Nanobody design against a DUF4440 domain-containing protein

The target is a DUF4440 domain-containing protein from Verrucomicrobiota: MKFHLRCFRSLVLGLMWLLPAVGAGAEPAVIAALKADQARLAAMAAGDGAALGKLMSDQLNFVHSDGRVESKKDYVQNVLAGDVAYADVKTLDVETTQISADVVVVFGVQQMRKRLGTEWSNITLRYLGVWRNEAGHWRLVAWQSARPSGNSVVPGKK

The starting nanobody, numbered sequentially along its chain: QVQLQESGGGLVQAGGSLRLSCAASGSTSPLLIMGWYRQAPGKEREFVAGIYVIGITVYADSVKGRFTISRDNDTVYLQMNSLKPEDTAVYYCAAADRVRGAGLSNMAYWGQGTQVTVSS

The two are predicted to dock like this:
């Protein structure tokens, strides 16, 4: 009785811990960064400043196409207050470069309608975003955009 | 080495439809981007449609509303409806992975092409 119970308990515990360890591998960093960039576009289109804040590092410097720099705090507050709005946001191209296990650079072209004050305008931006894995959360750490020459982009062309 | 094999090309009358397929083999990781390009005689190769592994689709303006790109793992499809003589070209499958190729303007792997001919 004593001997049988000790062998059974030891075997069961060892097998249980080994078997549950079989799971999906970590999502590739480039896939996670692409998803985060698309989540940023969705949050922009929804005016969801809270979602944008979760996608941004507290260390973010956000450089607009006109050279203005915003902190995460100011960017999120301007969206929440309705001082800026976005519509019809879409991706025309997106590329990734993995710098390290926890850092991916996303190069993209996005097209949208943007409202500042009372006027809407069509805007196409070529952009660079640096995404970092912060304890399992991919966050934008640096952003720079520029307007392409002629304010148009043909997909599949440089 | 990733290899791409196109199929489904042929001759069709204007207003007709074709479905192109491209199967990838030899990839050790998911292909990040797959797409279709075309080249007519005497013209530069041009982008037709692209699809990212996460579901983003992009179309050239000349094919929007007529062509549909779709993907099942590392097989990409192009449904071509309302075909015009101007769609006559060699159609190439292209792909990029996490190591090679960066985007729709810089694809890493290319198929041999399949001819699509649209008669008037």
């Amino acid at each position: 009785m004593k001997f049988h119970l000790r062998c059974f308990r030891s075997l069961v515990l060892g097998l249980m811990w080994l078997l549950p360890a079989v799971g999906a591998g970590a999502e590739p960093a480039v896939i996670a960064a692409l998803k985060a960039d698309q989540a940023r576009l969705a949050a922009m289109a929804a005016g969801d400043g809270a979602a944008l804040g979760k996608l941004m590092s507290d260390q973010l410097n956000f450089v607009h196409s006109d050279g203005r720099v915003e902190s995460k705090k100011d960017y999120v507050q301007n969206v929440l207050a309705g001082d800026v709005a976005y519509a019809d946001v879409k991706t025309l191209d997106v590329e990734t470069t993995q710098i390290s296990a926890d850092v991916v650079v996303v190069f993209g072209v996005q097209q949208m309608r943007k409202r500042l004050g009372t006027e809407w305008s069509n805007i196409t931006l070529r952009y660079l975003g640096v995404w970092r894995n912060e304890a399992g959360h991919w966050r934008l750490v640096a952003w720079q955009s520029a307007r392409p020459s002629g304010n148009s982009v043909v997909p599949g062309k440089k | 080495q990733v290899q791409l094999q196109e199929s489904g090309g042929g001759l069709v009358q204007a207003g007709g439809s074709l479905r192109l397929s491209c199967a990838a083999s030899g990839s050790t990781s998911p292909l990040l981007i797959m797409g279709w390009y075309r080249q007519a005689p005497g013209k530069e190769r041009e982008f037709v449609a692209g699809i990212y592994v996460i579901g983003i689709t992009v179309y050239a303006d000349s094919v929007k509303g007529r062509f549909t790109i779709s993907r099942d793992n590392d097989t990409v499809y192009l449904q071509m409806n309302s075909l015009k003589p101007e769609d006559t070209a060699v159609y190439y499958c292209a792909a990029a992975d996490r190591v090679r190729g960066a985007g729709l303007s810089n694809m890493a792997y290319w198929g041999q092409g399949t001819q699509v001919t649209v008669s008037s």

All structures and binding effects described here are computed predictions, and none has been measured.

The first mutant is Y52N+G103H. In the binder's CDR2, Y52 packs against target V94 and hydrogen bonds to its backbone and to D93, while G103 in CDR3 only grazes the target strand from D93 to E95. Y52N+G103H on the target: probable severe impairment. No reliable bound structure emerges. Losing the aromatic ring and crowding the strand with histidine are both plausible causes, and this mutant cannot separate them.

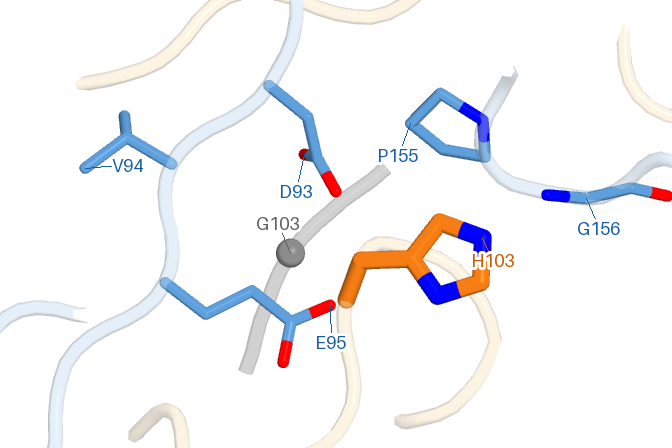
G103H beside target D93, V94 and E95, with the old side chain in gray, the new one in orange and target residues in blue. Only one of the repeated predictions is pictured each time, with dashes for its possible hydrogen bonds; only those that persist from model to model count as bonds in the text.

In I54V+S105F, the isoleucine being replaced rests on L34 and K35 of a target helix, and the serine lies against the target's tail, from G156 to K158. This variant shows a large predicted loss in affinity. Again the complex cannot be modelled with confidence. Valine may fall short of the helix, or phenylalanine may be too bulky beside the tail.

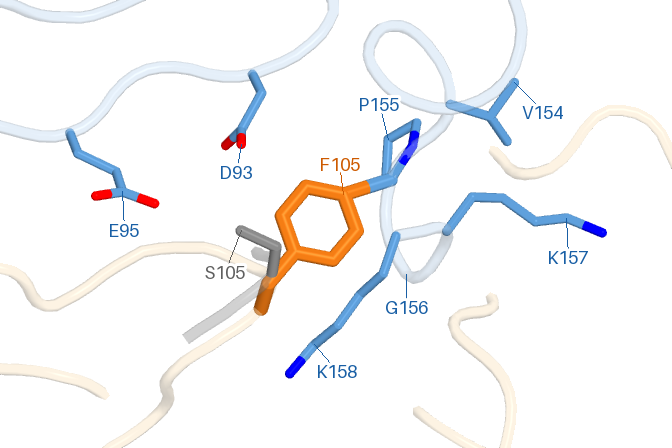
S105F with target D93, E95 and the stretch from V154 to K158.

L104I changes a CDR3 leucine that packs on target D93 and hydrogen bonds to it through the backbone. Predicted binding with L104I worsens. The isoleucine makes only glancing contacts, and other interactions disappear too, including the bond from binder Y52 to D93 and the packing of binder A102 on E95. Moving the branch next to the backbone probably disturbs how the loop lies along the strand.

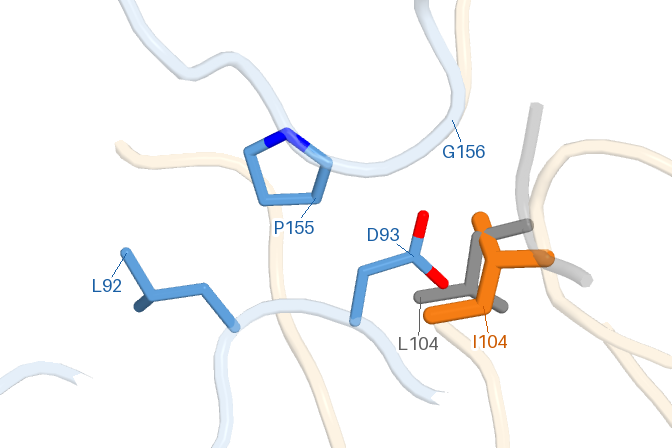
L104I with target L92, D93, P155 and G156.

Consider V58I, at a CDR2 valine that touches target L92 and P155. Relative to the parent sequence, the predicted affinity is raised. Isoleucine keeps both contacts and also reaches D93. Binder A102 gains a backbone hydrogen bond with target T96, and S105 bonds to E95, although the Y52 bond to D93 and some packing by F47 and I56 are lost. The extra carbon likely fills the space between strand and tail more completely. V58I joins the parent sequence.

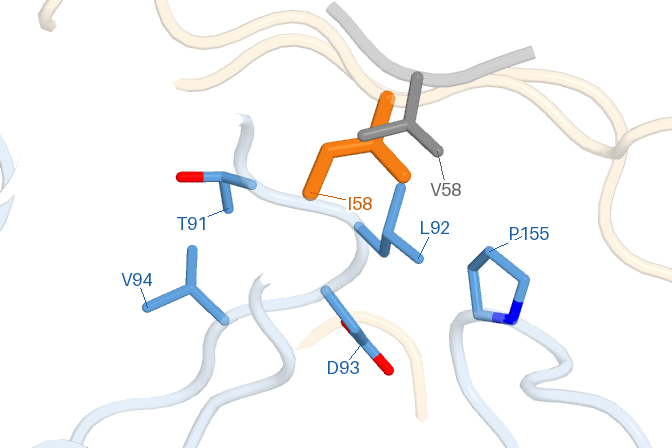
V58I with target T91 to V94 and P155.

A102S adds a hydroxyl to the CDR3 alanine whose backbone now pairs with target T96. Its probable effect on binding is a severe impairment. The model finds no dependable placement for the nanobody, so contacts offer no explanation. One possibility is that the hydroxyl is poorly satisfied here or competes for backbone hydrogen bonds.

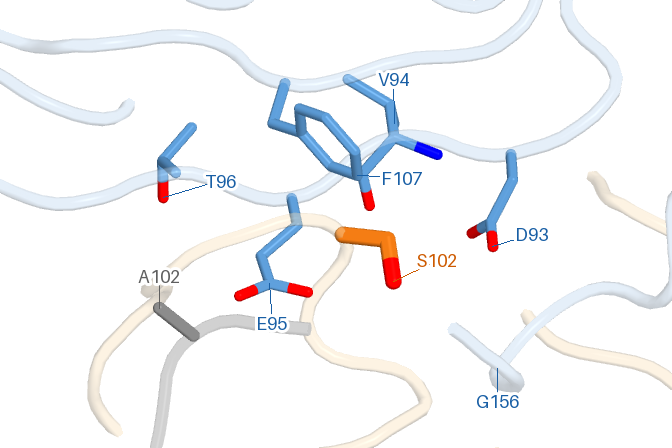
A102S laid onto the parent's pose, with target D93 to T96.

R100H+G101K alters two CDR3 residues that have no consistent contact with the target. The computed result is a gain in affinity. H100 forms a backbone hydrogen bond with target Q98, and K101 makes a salt bridge with E95, though it also sits near the like charge of target K158. The S105 bond to E95 is lost. Longer backbone pairing and a positive charge by the acidic strand could each help, but neither mutation is tested alone. Both are carried forward.

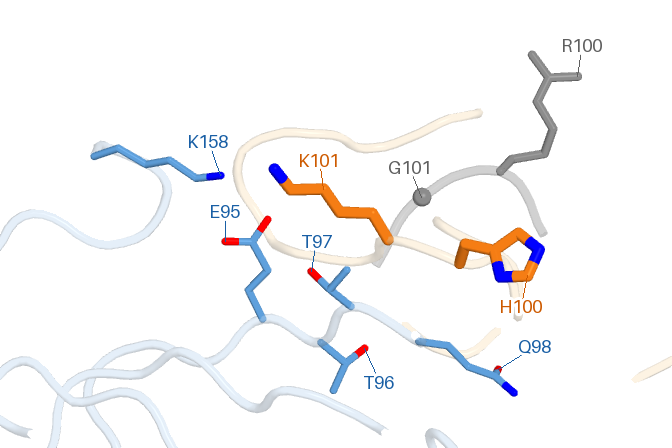
R100H+G101K with target E95 to Q98 and K158, the old binder laid onto the new pose.

G103D replaces the glycine that skims target V94 and E95. Binding with G103D is predicted to worsen sharply. No credible complex is obtained. Aspartate would bring a negative charge close to E95, and it also removes the compactness and backbone freedom of glycine, which may matter more.

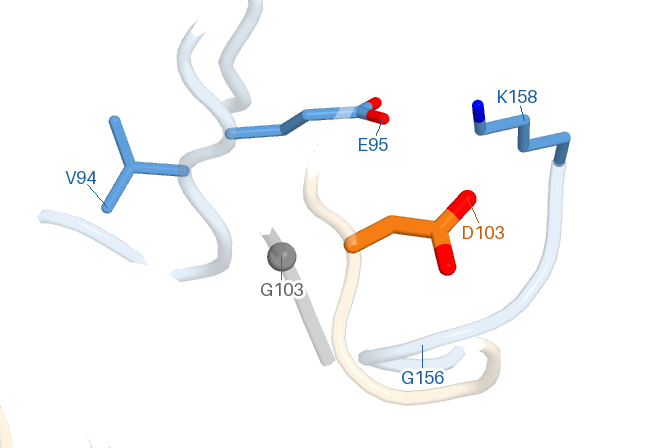
G103D laid onto the parent's pose, with target V94, E95, G156 and K158.

Next is S105E, where the parent's serine rests on target G156. The modelled affinity is lowered. Glutamate still touches G156, and binder L104 picks up packing on P155, but no salt bridge forms with the tail's lysines. The contacts do not explain the decline, although a long charged side chain may be harder to accommodate here than serine.

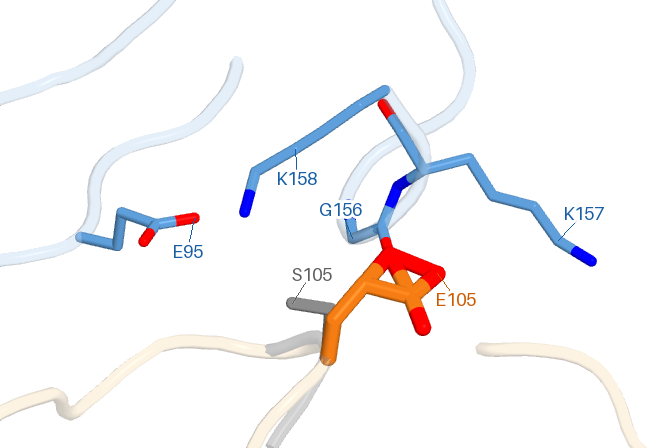
S105E with target E95, G156, K157 and K158.

I56L swaps isomers at a CDR2 position that, in the current parent sequence, packs between Q38 on the target helix and T91 on the strand. I56L on the target: probable improvement. Leucine touches the same two residues, while binder L32 gains packing on L34 and binder N106 gains a hydrogen bond to E95. Since the local partners are unchanged, the benefit may come from a shape that lets the whole nanobody settle better. The parent sequence takes up I56L.

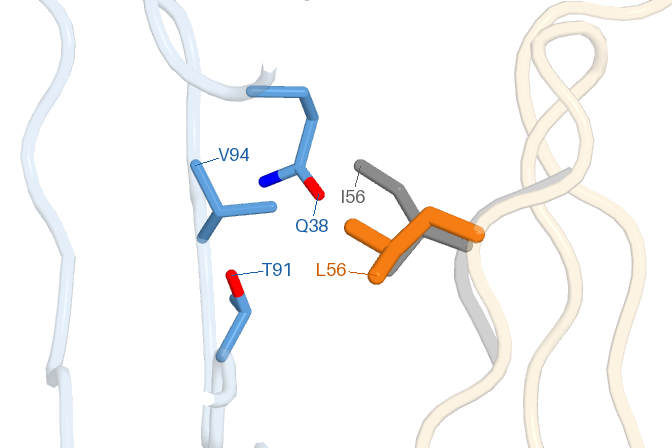
I56L with target Q38, T91 and V94.

Y52V+S105R replaces the tyrosine that packs on target V94 and bonds to its backbone, along with the serine on G156. This variant gives a large computed loss in affinity. V52 has no such hydrogen bond and only brushes L34 and V94. R105 lies on G156 and K157 but approaches the positive charge of target R126. New contacts elsewhere, including a salt bridge from binder E44 to target K157, do not compensate. Either the lost tyrosine or the repulsion could be responsible.

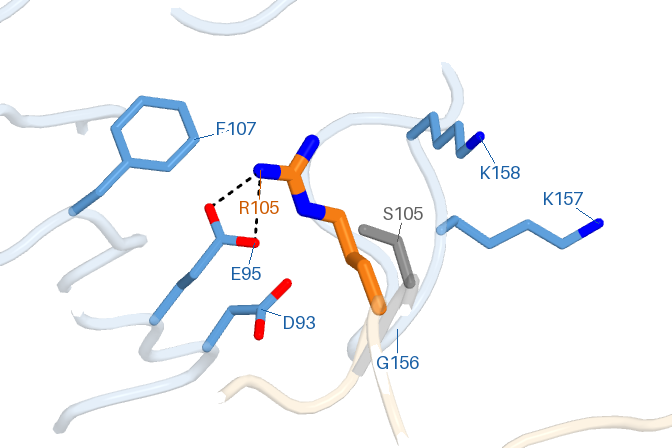
S105R with target D93, E95 and G156 to K158.

G103R puts a long, basic side chain on the glycine lying lightly against target V94 and E95. Predicted binding worsens greatly. The arginine packs on E95 and forms a salt bridge with it, but also comes near target R126. Despite some new contacts elsewhere, the A102 backbone bond to T96 and the I58 contact with D93 vanish. With both charges faring badly at this position, the likelier problem is that a side chain displaces the loop.

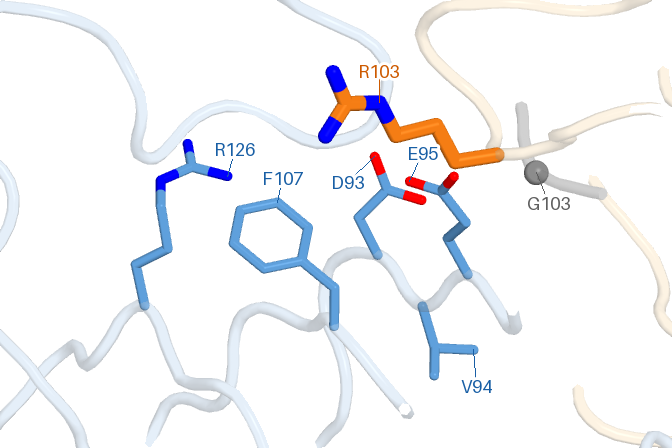
G103R with target D93 to E95, F107 and R126.

Consider A102V, at the alanine paired through its backbone with target T96. Relative to the parent sequence, the predicted affinity is neither raised nor lowered appreciably. Valine keeps that bond and adds packing on V30, while binder L32 shifts from L34 to I31 and N106 loses its bond to E95. The gains and losses appear to cancel. Since valine fits, the trouble with serine was probably polarity rather than size. The parent sequence keeps alanine.

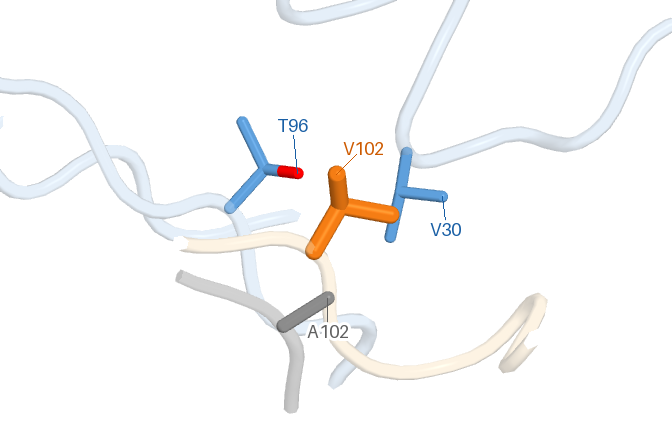
A102V with target V30 and T96.

G103A adds just a methyl group to the glycine next to target V94 and E95. The probable effect on binding is an impairment. Alanine packs on E95 and the Y52 bond to D93 returns, but the A102 bond to T96 and the I58 contact with D93 are lost, as with arginine. The penalty is milder than for the larger residues, which suggests that the loop needs glycine's small size or flexibility to follow the strand.

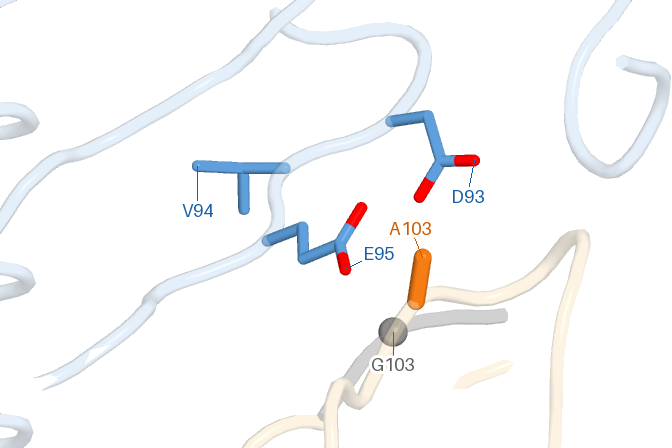
G103A with target D93, V94 and E95.

L104V shortens a leucine that now has only light contact with target D93, P155 and G156. The variant shows a predicted loss in affinity. Valine stays similarly loose, and binder S105 even gains a hydrogen bond to D93, so the contacts do not account for the result. Valine and isoleucine both branch at the beta carbon, which may be a poor match for this loop's conformation.

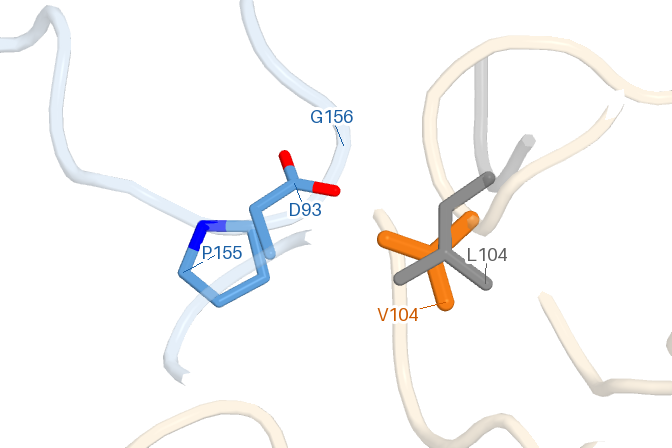
L104V with target D93, P155 and G156.

Y52H substitutes a smaller ring for the tyrosine that packs on target V94 and bonds to its backbone. Binding with Y52H is expected to worsen sharply. Histidine retains the packing but loses the hydrogen bond, and binder L32 comes off L34. This single mutation suggests that tyrosine's reach and hydroxyl matter, consistent with the paired mutants carrying asparagine or valine here.

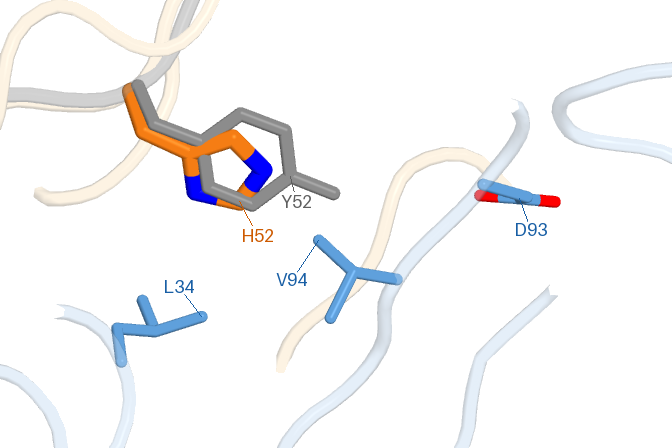
Y52H with target L34, D93 and V94.

The best design is I56L+V58I+R100H+G101K, which has a confidently modelled interface and is predicted to bind far better than the starting nanobody: QVQLQESGGGLVQAGGSLRLSCAASGSTSPLLIMGWYRQAPGKEREFVAGIYVIGLTIYADSVKGRFTISRDNDTVYLQMNSLKPEDTAVYYCAAADRVHKAGLSNMAYWGQGTQVTVSS

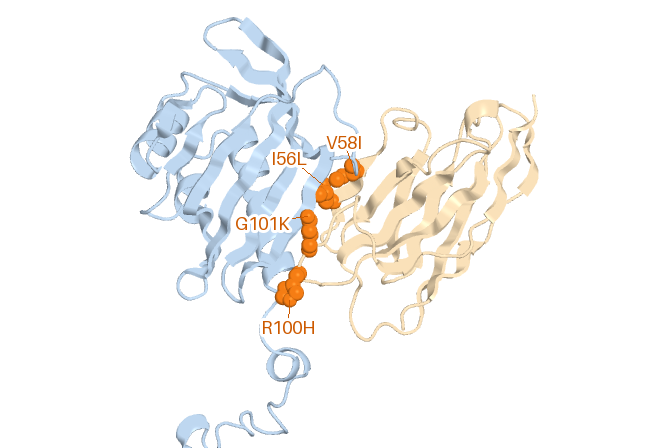
The final complex, with the target in pale blue, the binder in pale orange and the side chains that differ from the start as orange spheres.

The predictions favor a binder that follows the target strand from T91 to Q98 while covering the neighboring helix with nonpolar side chains. Binder L32, V53 and I54 cover the helix from V30 to K35, and R98 packs on P28 and I31, though none of these is varied alone. Leucine is preferred to isoleucine at binder position 56, between Q38 and T91, and isoleucine to valine at 58, against L92, D93 and P155. Position 52 favors tyrosine, which both packs on V94 and bonds to its backbone.

In CDR3, the favored arrangement pairs the backbones of H100 and A102 with target Q98 and T96. Target E95 is met by a hydrogen bond from N106 and by K101, whose salt bridge appears only as packing in the final model. The predictions prefer alanine or valine at 102, glycine at 103, leucine at 104 and serine at 105. They argue against smaller replacements for Y52, serine at 102, any side chain at 103, beta branching at 104 and glutamate at 105. Bulky residues at 105 and arginines near target R126 are also suspect, on less direct evidence.